# An antibody Fv against a Zitchvirus helix-turn-helix protein

The target is a helix-turn-helix DNA binding domain protein from an unclassified Zitchvirus.

Target sequence: MTDKPRLLRQGQAAEYIGVGISTIQRMIASGALPTVQLTPKGWPMIDRHDLDAYIEQRKQAKEIAG

Starting Fv, numbered sequentially along each chain: VH: QVQLVQSGGGLVQPGGSLRVSCAASGFTLSSSIMDWVRQAPGKGFEWVGRSTLFQGELTTEYAASVRGRFTISRHTSEDLLYLELNTVKTEDTAVYFCARVEMVTSGGITRNTLPAIWGQGTMVTVSS VL: DIQMTQSPSSVSASVGDRVIITCRASQGIYRALAWYQQKPGRAPRLLIYDASTLQSGVPSRFSGRGSGTEFTLTINSLQPEDFATYYCQQQLFGLLTFGGGTKVEIK

This is the structural model for those sequences.
């Protein structure tokens, strides 16, 4: 059994959904993808469950060109 | 203080074009997420689109109802946001609002995008 | 799309009344919900975000609660300036949708 980390760095998130890191960065910048910061000066992380939920919502929603 | 002042709009025939404008004051437009939202007479709100400036490039998203017909652009040095309405339909008749979107941080989680600061609205009427 | 269903569509009330407005999402949106007030001819005013957090300058007689799919806005002791139309708006993942609105009118 392979356990994947719950919280991903931006590069890990990009790899997880098969996009470039700039795509993840744009999603964060536009407010489309939530981030988690475990400490006040820590790196912003992406919750894998939020990334999964984001993808599922986009599959069910009207197509939005972006 | 922070405010959004809109201009443009008016009467346009079906198939025509017009541009509505939004001027920001009290904040830097280039670092802000900006939305267009419309309200047909006597109706609720419909999100139209979003613009974000990321690494010097404008990223835009549009509602399916206007995709391919409307264009969001900015004049960043002048703190101006534009919505160009092309190939308009009678269904596009509405008051158009620009809004600054704010991101919410709670408990170390940055989530939510919401139009928190709104312009006064600009009426667009599409009629033959 | 996430559908947002508001109820009631209108309510008649008197000054001093408690008014409760409900918003339901067609799928879970966590706490990603905002409430707005709009008076005729005016832009909407943000009242509450993240389901229950009051925006700065909003009177404490307004309160929000809920998570997942069901949310409420409560106006305790309605004031003359509170007669307006109220809208919920889901905030999840940049895919914005609004409820149909609730008009609060003088009884």
């Amino acid at each position: 059994m392979t356990d994947k980390p719950r919280l991903l760095r931006q590069g890990q998130a990009a790899e997880y959904i098969g996009v470039g890191i700039s795509t993840i960065q744009r999603m964060i910048a536009s407010g489309a993808l939530p981030t988690v910061q475990l400490t006040p000066k820590g790196w912003p992380m992406i919750d894998r469950h939020d990334l999964d939920a984001y993808i599922e919502q986009r599959k069910q929603a009207k197509e939005i060109a972006g | 203080q922070v405010q959004l002042v809109q201009s443009g709009g008016g009467l346009v025939q079906p198939g025509g074009s017009l541009r509505v404008s939004c001027a920001a004051s009290g904040f830097t437009l280039s670092s802000s997420i900006m939305d267009w939202v419309r309200q047909a007479p006597g109706k609720g709100f419909e999100w139209v689109g979003r613009s974000t400036l990321f690494q010097g490039e404008l990223t835009t998203e549009y509602a399916a109802s206007v995709r391919g017909r409307f264009t969001i652009s900015r004049h960043t040095s002048e703190d101006l946001l534009y919505l160009e309405l092309n190939t308009v339909k009678t269904e596009d008749t509405a008051v158009y609002f620009c809004a600054r979107v704010e991101m919410v941080t709670s408990g170390g989680i940055t989530r939510n995008t919401l139009p928190a600061i709104w312009g006064q609205g600009t009426m667009v009427t599409v009629s033959s | 799309d996430i559908q947002m269903t508001q109820s009631p569509s209108s309510v008649s009330a008197s000054v001093g009344d408690r008014v409760i407005i409900t918003c339901r999402a067609s799928q879970g949106i966590y706490r990603a919900l905002a409430w707005y007030q709009q008076k005729p001819g005016r832009a909407p005013r943000l009242l509450i975000y993240d389901a229950s957090t009051l925006q700065s300058g909003v009177p404490s007689r307004f309160s929000g609660r809920g998570s997942g799919t069901e949310f409420t806005l409560t106006i305790n002791s309605l004031q003359p300036e509170d007669f307006a139309t109220y809208y919920c708006q889901q905030q999840l993942f940049g895919l914005l949708t609004f409820g149909g609105g609730t008009k609060v009118e003088i009884k």

Every structure and binding effect described here is computed, and none has been measured.

## CDR-H1 and the third loop of each chain

The first variant pairs heavy-chain Ile33→Leu, in CDR-H1, with light-chain Gly94→Glu, in CDR-L3, and predicted affinity decreases. One swap moves a side-chain branch, and the other puts a charge where there was only backbone. Neither this variant nor the starting design has a reliably predicted pose, so contacts cannot explain the loss. The starting design remains the baseline, the best design so far.

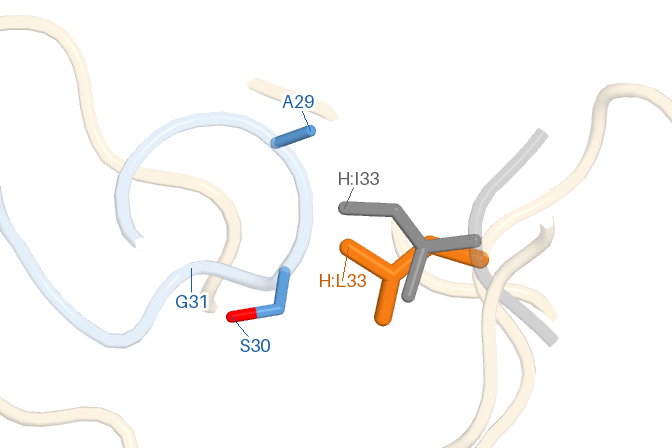
Heavy-chain Ile33→Leu near target Ala29, Ser30 and Gly31, with the old side chain gray, the new one orange and target residues blue. In every panel, a dashed line is a polar contact in that particular model; the description keeps to bonds found in a majority of the models.

With heavy-chain Gly108→Asp and Ile109→Phe, both in CDR-H3, the modelled interaction is essentially unchanged. Phe109 rests against Gln37 in a target strand and forms a backbone-to-backbone hydrogen bond with it, while Asp108 finds no consistent partner. These contacts bring no clear gain, and neither swap is kept.

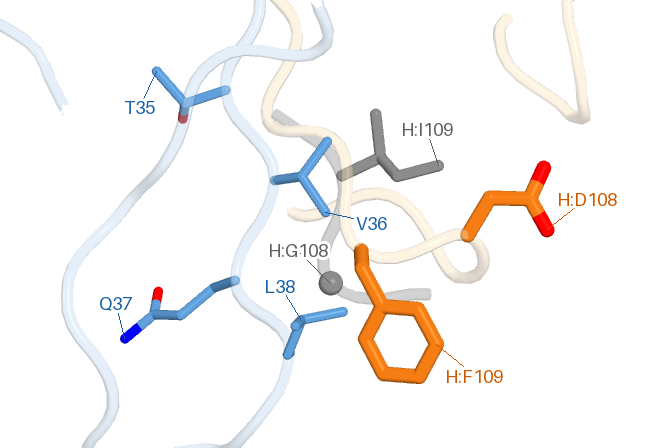
Heavy-chain Gly108→Asp and Ile109→Phe beside target Thr35, Val36, Gln37 and Leu38.

Heavy-chain Asn112→Tyr, further along CDR-H3, makes the modelled interaction stronger. The design now has a well-defined pose, although Tyr112 itself only grazes target Pro34. So slight a contact hardly explains the gain, and the aromatic ring may instead help organize its own loop. This variant becomes the baseline.

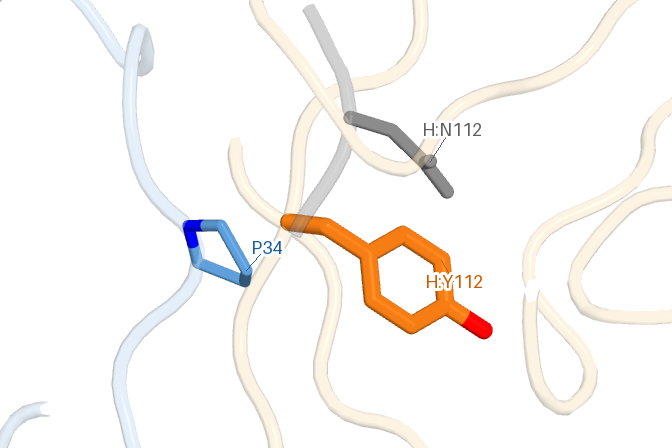
Heavy-chain Asn112→Tyr next to target Pro34.

Combining heavy-chain Met103→Pro in CDR-H3 with light-chain Leu95→Pro in CDR-L3 makes predicted affinity decrease sharply. Met103 only brushes target Gly31, as Leu95 does target Gln57, yet the variant has no dependable pose. Proline restricts the backbone and removes its hydrogen-bond donor, so a distorted loop is a plausible cause, though either swap could be responsible. Both are dropped.

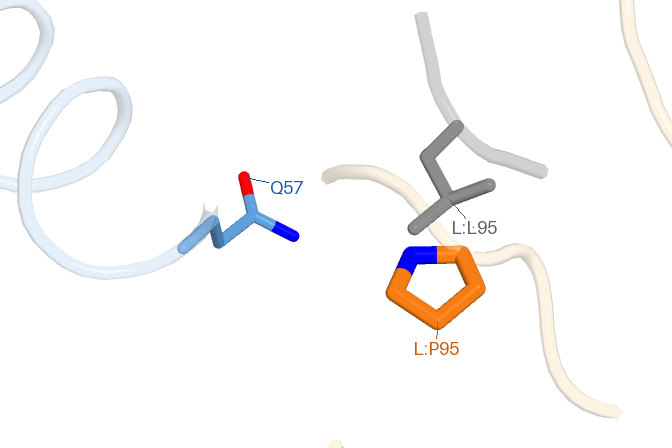
Light-chain Leu95→Pro near target Gln57.

## The target's helical surfaces

In CDR-H2, heavy-chain Phe54→Leu leaves the modelled interaction much weaker. The baseline's ring lies across Gln25, Arg26 and Ala29 on a target helix, and with leucine the pose becomes uncertain. Leucine is also hydrophobic, but it probably cannot cover this patch as a broad, flat ring does. Phe54 stays.

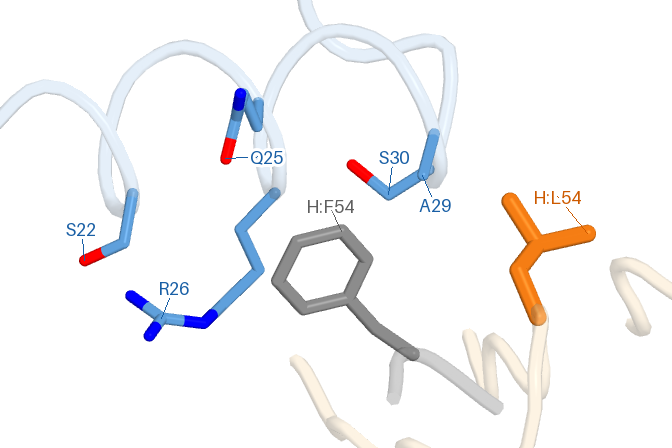
Heavy-chain Phe54→Leu, with the variant laid onto the earlier pose, beside target Ser22, Gln25, Arg26, Ala29 and Ser30.

Predicted affinity increases with light-chain Tyr30→Lys in CDR-L1 and light-chain Leu95→Val in CDR-L3. Tyr30 touches and hydrogen-bonds to target Asp50, whereas Lys30 forms a salt bridge with it, matching a positive charge to the acid. At position 95, a glancing contact with target Gln57 becomes one with target Arg58, and heavy-chain Ile109 gains contact with target Leu38. The salt bridge is an appealing explanation, but the swaps are not tested separately. Both enter the baseline.

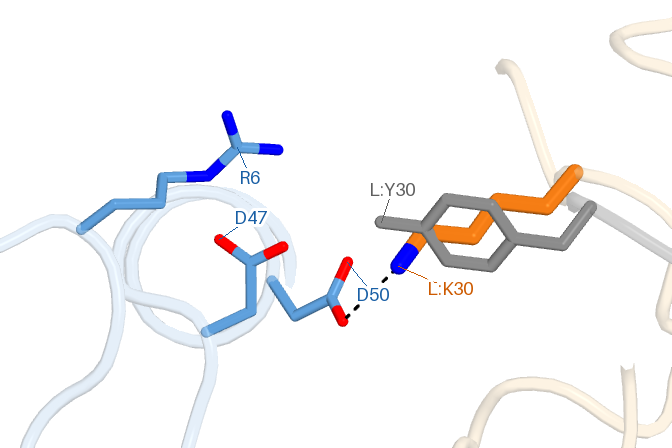
Light-chain Tyr30→Lys with target Arg6, Asp47 and Asp50.

When heavy-chain Phe54→Tyr comes together with heavy-chain Arg111→Val in CDR-H3, the modelled interaction gets weaker. Tyr54 covers the same helical patch as phenylalanine. Val111 keeps the backbone hydrogen bond to target Thr35 but loses arginine's contact with target Gln37. Heavy-chain Arg50 and Ile109 also lose their packing against target Ser30 and Leu38, respectively, and light-chain Gly94 loses its backbone bond to target Ala32. Light-chain Phe93 gains contact with target Asp50. The cost cannot be assigned to either swap, and the baseline stands.

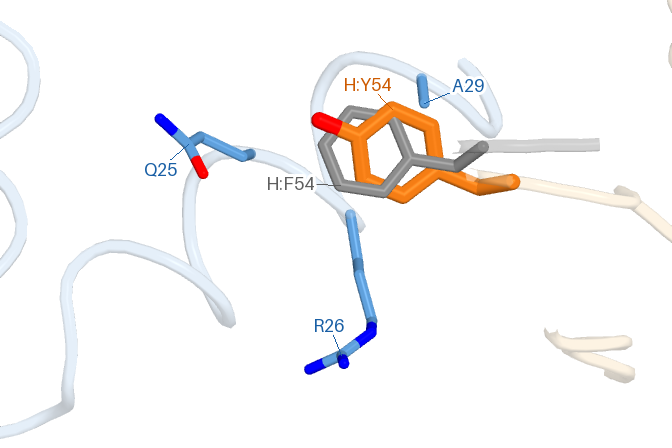
Heavy-chain Phe54→Tyr against target Gln25, Arg26 and Ala29.

## From the target's helix end into its strand

Heavy-chain Tyr112→Pro brings a large decrease in predicted affinity. Tyrosine's faint contact with target Pro34 gives way to proline resting on target Gly31, and the strand pairing slips by a residue. Target Gln37 now bonds to the backbone of heavy-chain Gly108 instead of Ile109, and target Thr35 to heavy-chain Thr110 instead of Arg111. Ile109 also leaves target Leu38. This suggests that position 112 helps set the register of CDR-H3, and tyrosine is retained.

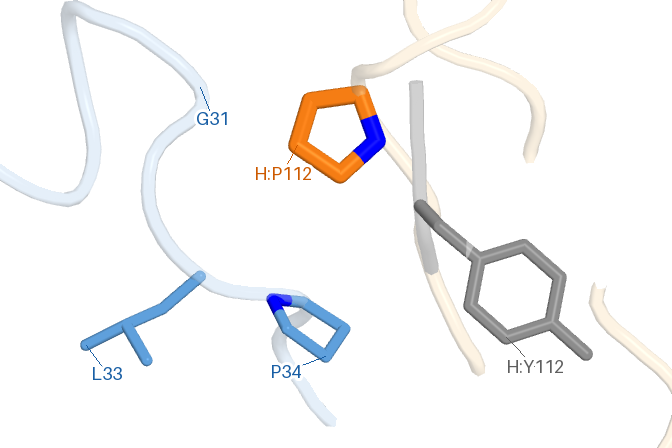
Heavy-chain Tyr112→Pro near target Gly31, Leu33 and Pro34.

Light-chain Leu92→Val, in CDR-L3, makes the modelled interaction weaker. Leucine sits against target Pro34, while the shorter valine only skims Pro34 and Ala32. Heavy-chain Arg50 again loses its packing on target Ser30, and light-chain Gly94 its bond to target Ala32. New contacts, from heavy-chain Ala64 to target Glu63 and light-chain Phe93 to target Asp50, do not compensate. Leucine's reach appears to suit the nonpolar proline ring, and it stays.

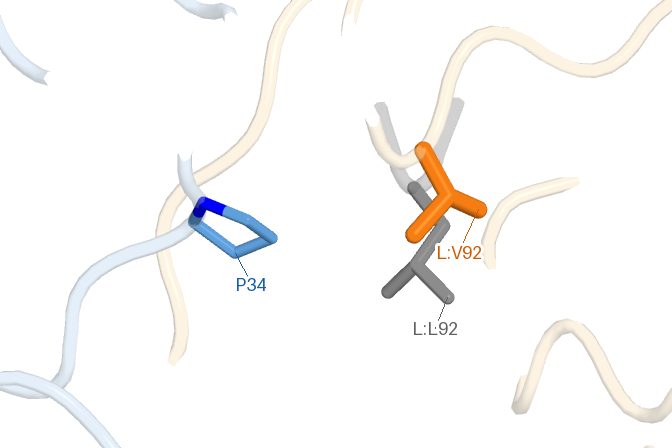
Light-chain Leu92→Val beside target Pro34.

After heavy-chain Thr52→Ser in CDR-H2, predicted affinity is about the same. Threonine touches target Ala29 and Ser30, and serine, lacking the methyl group, keeps only Ser30. The Ala29 contact therefore seems dispensable. With no clear gain, the baseline keeps threonine.

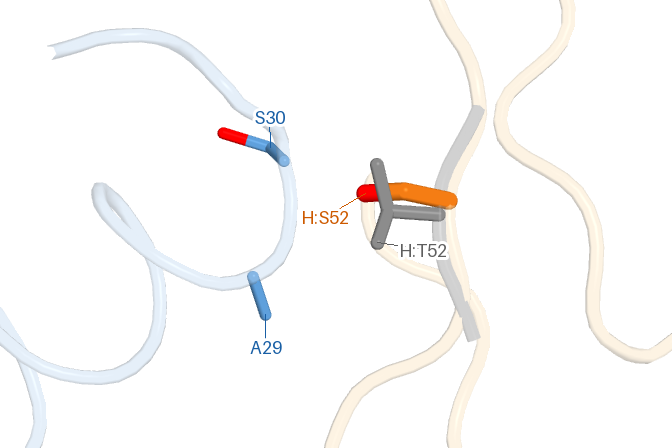
Heavy-chain Thr52→Ser against target Ala29 and Ser30.

A variant carrying heavy-chain Ile109→Leu and Thr110→Gly shows decreased predicted affinity. Leu109 preserves the backbone bond to target Gln37 and the contact with target Leu38, but no longer packs against Gln37. Thr110 brushes target Thr35 and Val36, and glycine only Thr35. The same heavy-chain Arg50 and light-chain Gly94 contacts disappear again, and light-chain Phe93 meets target Asp50. Both original residues branch at the beta carbon, which favors an extended backbone, so replacing them may loosen the strand pairing. Neither swap is kept.

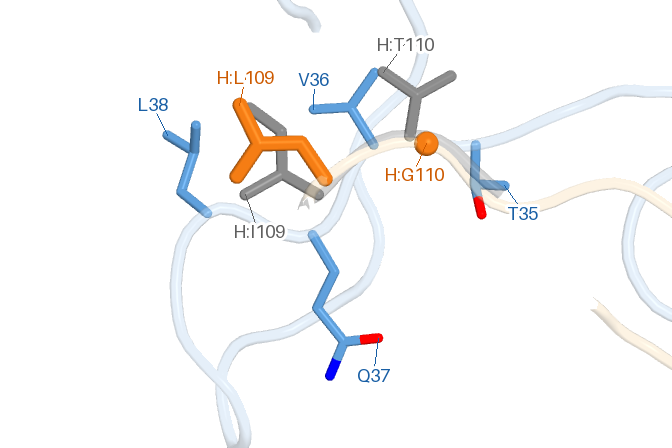
Heavy-chain Ile109→Leu and Thr110→Gly along target Thr35, Val36, Gln37 and Leu38.

The modelled interaction becomes far weaker with heavy-chain Arg111→Glu. Arginine bonds to target Thr35 through its backbone and lies against target Gln37, but the glutamate variant has no trustworthy pose. The earlier variant with valine here kept that backbone bond, so a negative charge may be more disruptive than simply losing arginine. No salt bridge to the target accounts for this, however. Arg111 remains.

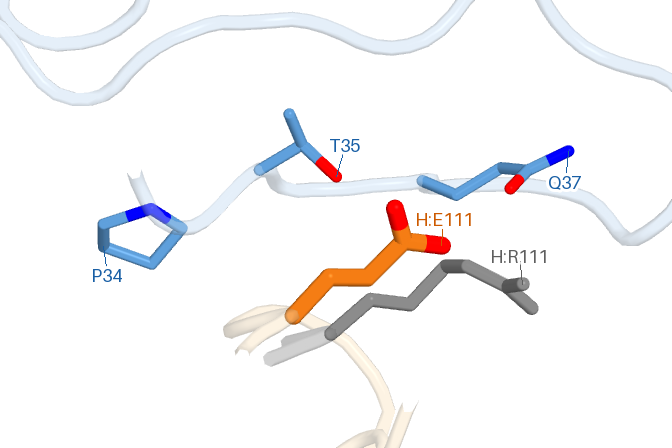
Heavy-chain Arg111→Glu, with the variant laid onto the earlier pose, near target Pro34, Thr35 and Gln37.

## The target loop at Gly31 and Ala32

Heavy-chain Thr113→Asp in CDR-H3, together with light-chain Gly94→Val, makes predicted affinity decrease steeply. In the baseline, Thr113 rests on target Gly31 and Gly94 bonds to the backbone of target Ala32. The variant cannot be placed with any certainty. A charge against this uncharged loop could be costly, as could branching so close to the backbone at position 94, but the pair cannot separate these ideas. Both swaps are discarded.

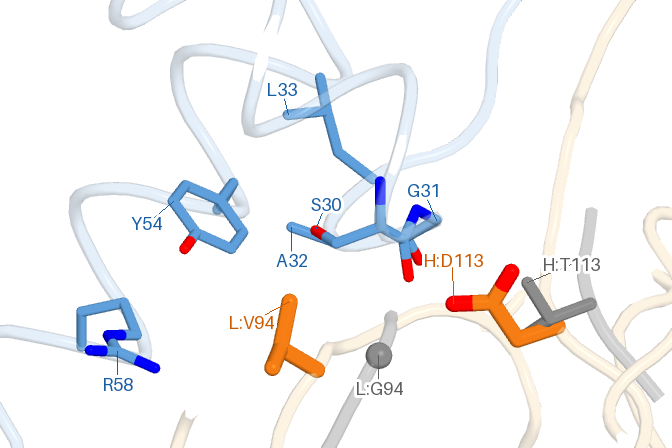
Light-chain Gly94→Val and heavy-chain Thr113→Asp, with the variant laid onto the earlier pose, among target Ser30, Gly31, Ala32, Leu33, Tyr54 and Arg58.

With light-chain Gly94→Leu alone, the modelled interaction gets stronger. Leucine keeps the backbone bond to target Ala32, adds packing against that residue, and makes a backbone hydrogen bond to target Gln57. Light-chain Ile2 now meets Gln57 too, and light-chain Gln27 bonds to the backbone of target Ala53.

The heavy chain gives something up: Ile33 leaves target Ser30, Thr113 leaves target Gly31, Glu61 loses its salt bridge with target Arg58, and Arg67 comes close to that like charge. A better-seated light chain seems to outweigh these costs. Leucine is uncharged and branches further out than valine, which may suit this site, though the glutamate and valine variants each carried a second swap. Leu94 joins the baseline.

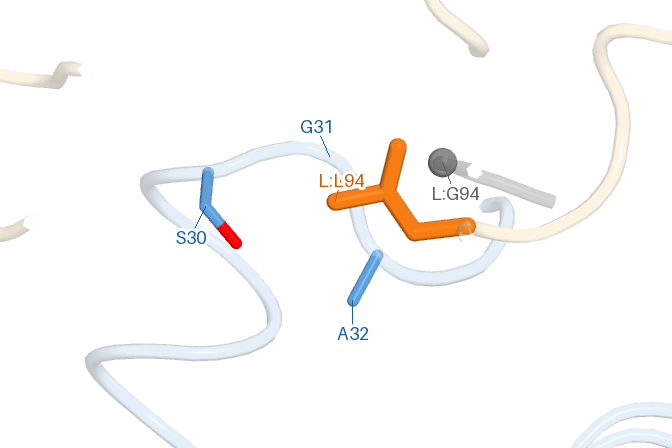
Light-chain Gly94→Leu beside target Ser30, Gly31 and Ala32.

## CDR-H2 against the target helix

Heavy-chain Phe54→Asp greatly decreases predicted affinity. Aspartate might seem a natural partner for target Arg26, but it holds no lasting contact where the ring covered target Gln25, Arg26 and Ala29. The pose shifts, pulling light-chain Asp1 and Ile2 from target Gln57 and light-chain Gln27 from target Ala53. As with leucine, the loss of a broad aromatic surface is the likely problem. Phenylalanine stays.

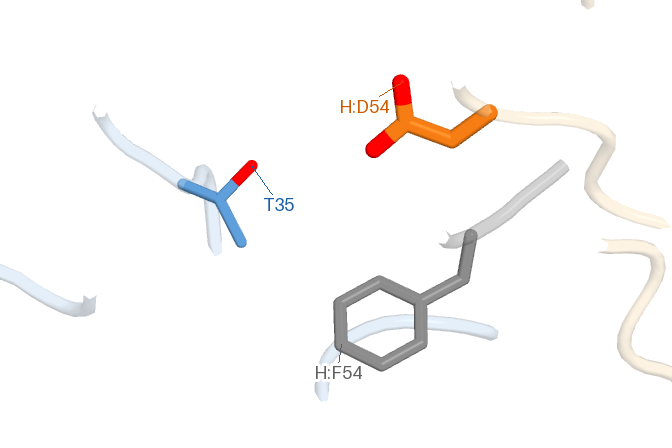
Heavy-chain Phe54→Asp, with the old binder laid onto the new pose and target Thr35 drawn.

For heavy-chain Arg50→Glu, the modelled interaction is much weaker. Arginine lies against target Ser30 and hydrogen-bonds to its backbone, and without it no clear pose emerges. Exposed carbonyls at the end of a helix favor hydrogen-bond donors and positive charge, and glutamate supplies neither. The baseline is unchanged.

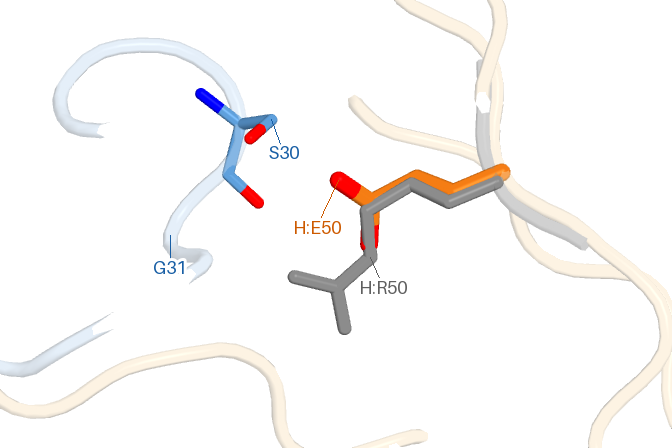
Heavy-chain Arg50→Glu, with the variant laid onto the earlier pose, near target Ser30 and Gly31.

Predicted affinity also decreases sharply with heavy-chain Arg50→Ser, and the pose is again unresolved. Serine is neutral, so repulsion from an acid cannot explain both results. More likely the site needs what arginine provides, a long, positive donor that reaches target Ser30. Arg50 is kept.

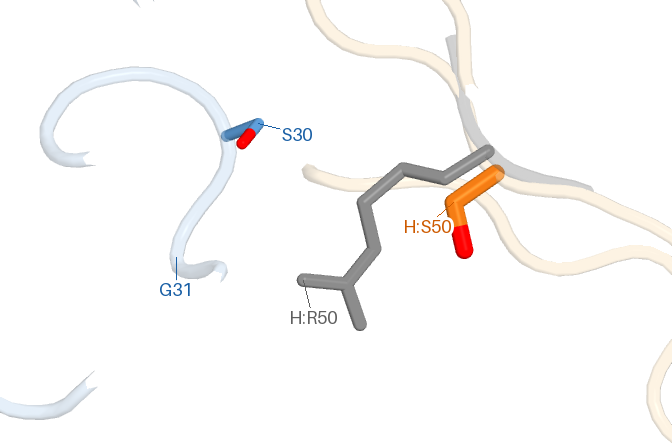
Heavy-chain Arg50→Ser, with the variant laid onto the earlier pose, near target Ser30 and Gly31.

Pairing heavy-chain Thr52→Gln with light-chain Val95→Tyr makes the modelled interaction far weaker. Threonine packs against target Ala29 and Ser30, whereas glutamine bonds to both backbones and packs only on Ala29. Tyr95 replaces valine's slight contacts with target Gln57 and Arg58 by packing and hydrogen-bonding with Arg58. Light-chain Phe93 gains target Asp50, but heavy-chain Arg50 loses its packing on target Ser30. The contacts do not readily explain so large a loss, though Gln52 may compete with Arg50 for the helix end. Neither swap is kept.

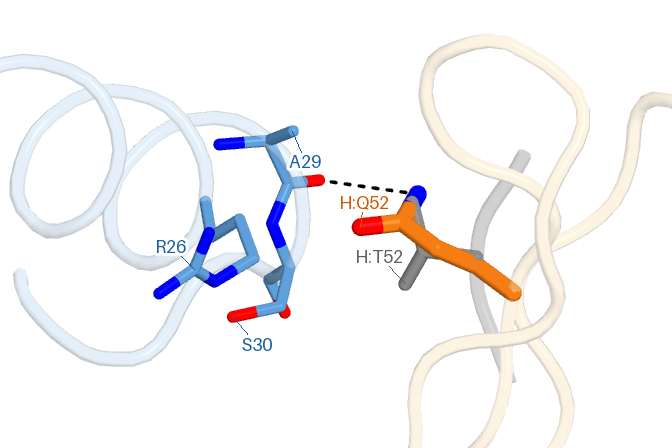
Heavy-chain Thr52→Gln beside target Arg26, Ala29 and Ser30.

## The assembled interface

The best design carries heavy-chain Asn112→Tyr and light-chain Tyr30→Lys, Gly94→Leu and Leu95→Val. Its predicted affinity is far higher than that of the starting design, and its interface is modelled with confidence.

Final Fv: VH: QVQLVQSGGGLVQPGGSLRVSCAASGFTLSSSIMDWVRQAPGKGFEWVGRSTLFQGELTTEYAASVRGRFTISRHTSEDLLYLELNTVKTEDTAVYFCARVEMVTSGGITRYTLPAIWGQGTMVTVSS VL: DIQMTQSPSSVSASVGDRVIITCRASQGIKRALAWYQQKPGRAPRLLIYDASTLQSGVPSRFSGRGSGTEFTLTINSLQPEDFATYYCQQQLFLVLTFGGGTKVEIK

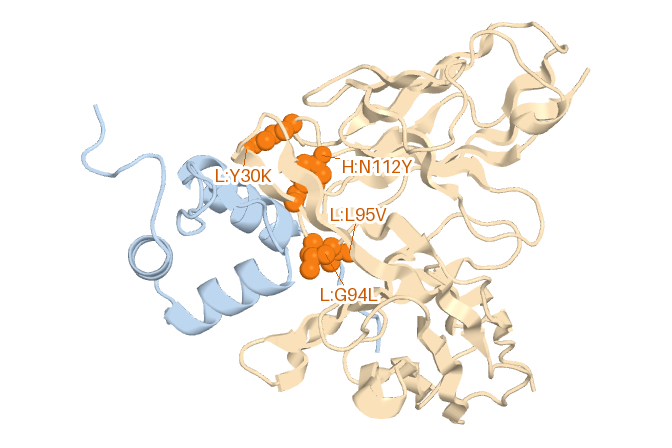
The whole final complex, with the target pale blue, the binder pale orange and side chains that differ from the start as orange spheres.

## What the target wants from a binder

On the target helix from Gln25 to Ser30, the predictions favor an aromatic ring at heavy-chain position 54, arginine at 50 to reach the helix end, and a small threonine or serine at 52. Along the target strand, they favor backbone pairing by heavy-chain Ile109 and Arg111, with side chains that also lie against the strand and with Tyr112 apparently supporting the register.

In the light chain, the favored CDR-L3 is hydrophobic. Leu92 meets target Pro34, Leu94 meets target Ala32, and Phe93, never swapped, lies among target Leu33, Pro34, Ala53, Tyr54 and Gln57. Lys30 offers a positive charge to target Asp50, though its predicted benefit is seen only together with Val95.

The predictions argue against acids at heavy-chain positions 50, 54 and 111, proline at heavy-chain 112, and smaller side chains at heavy-chain 50 and 54 or light-chain 92. They also caution against counting on extra hydrogen bonds that come at the expense of existing packing.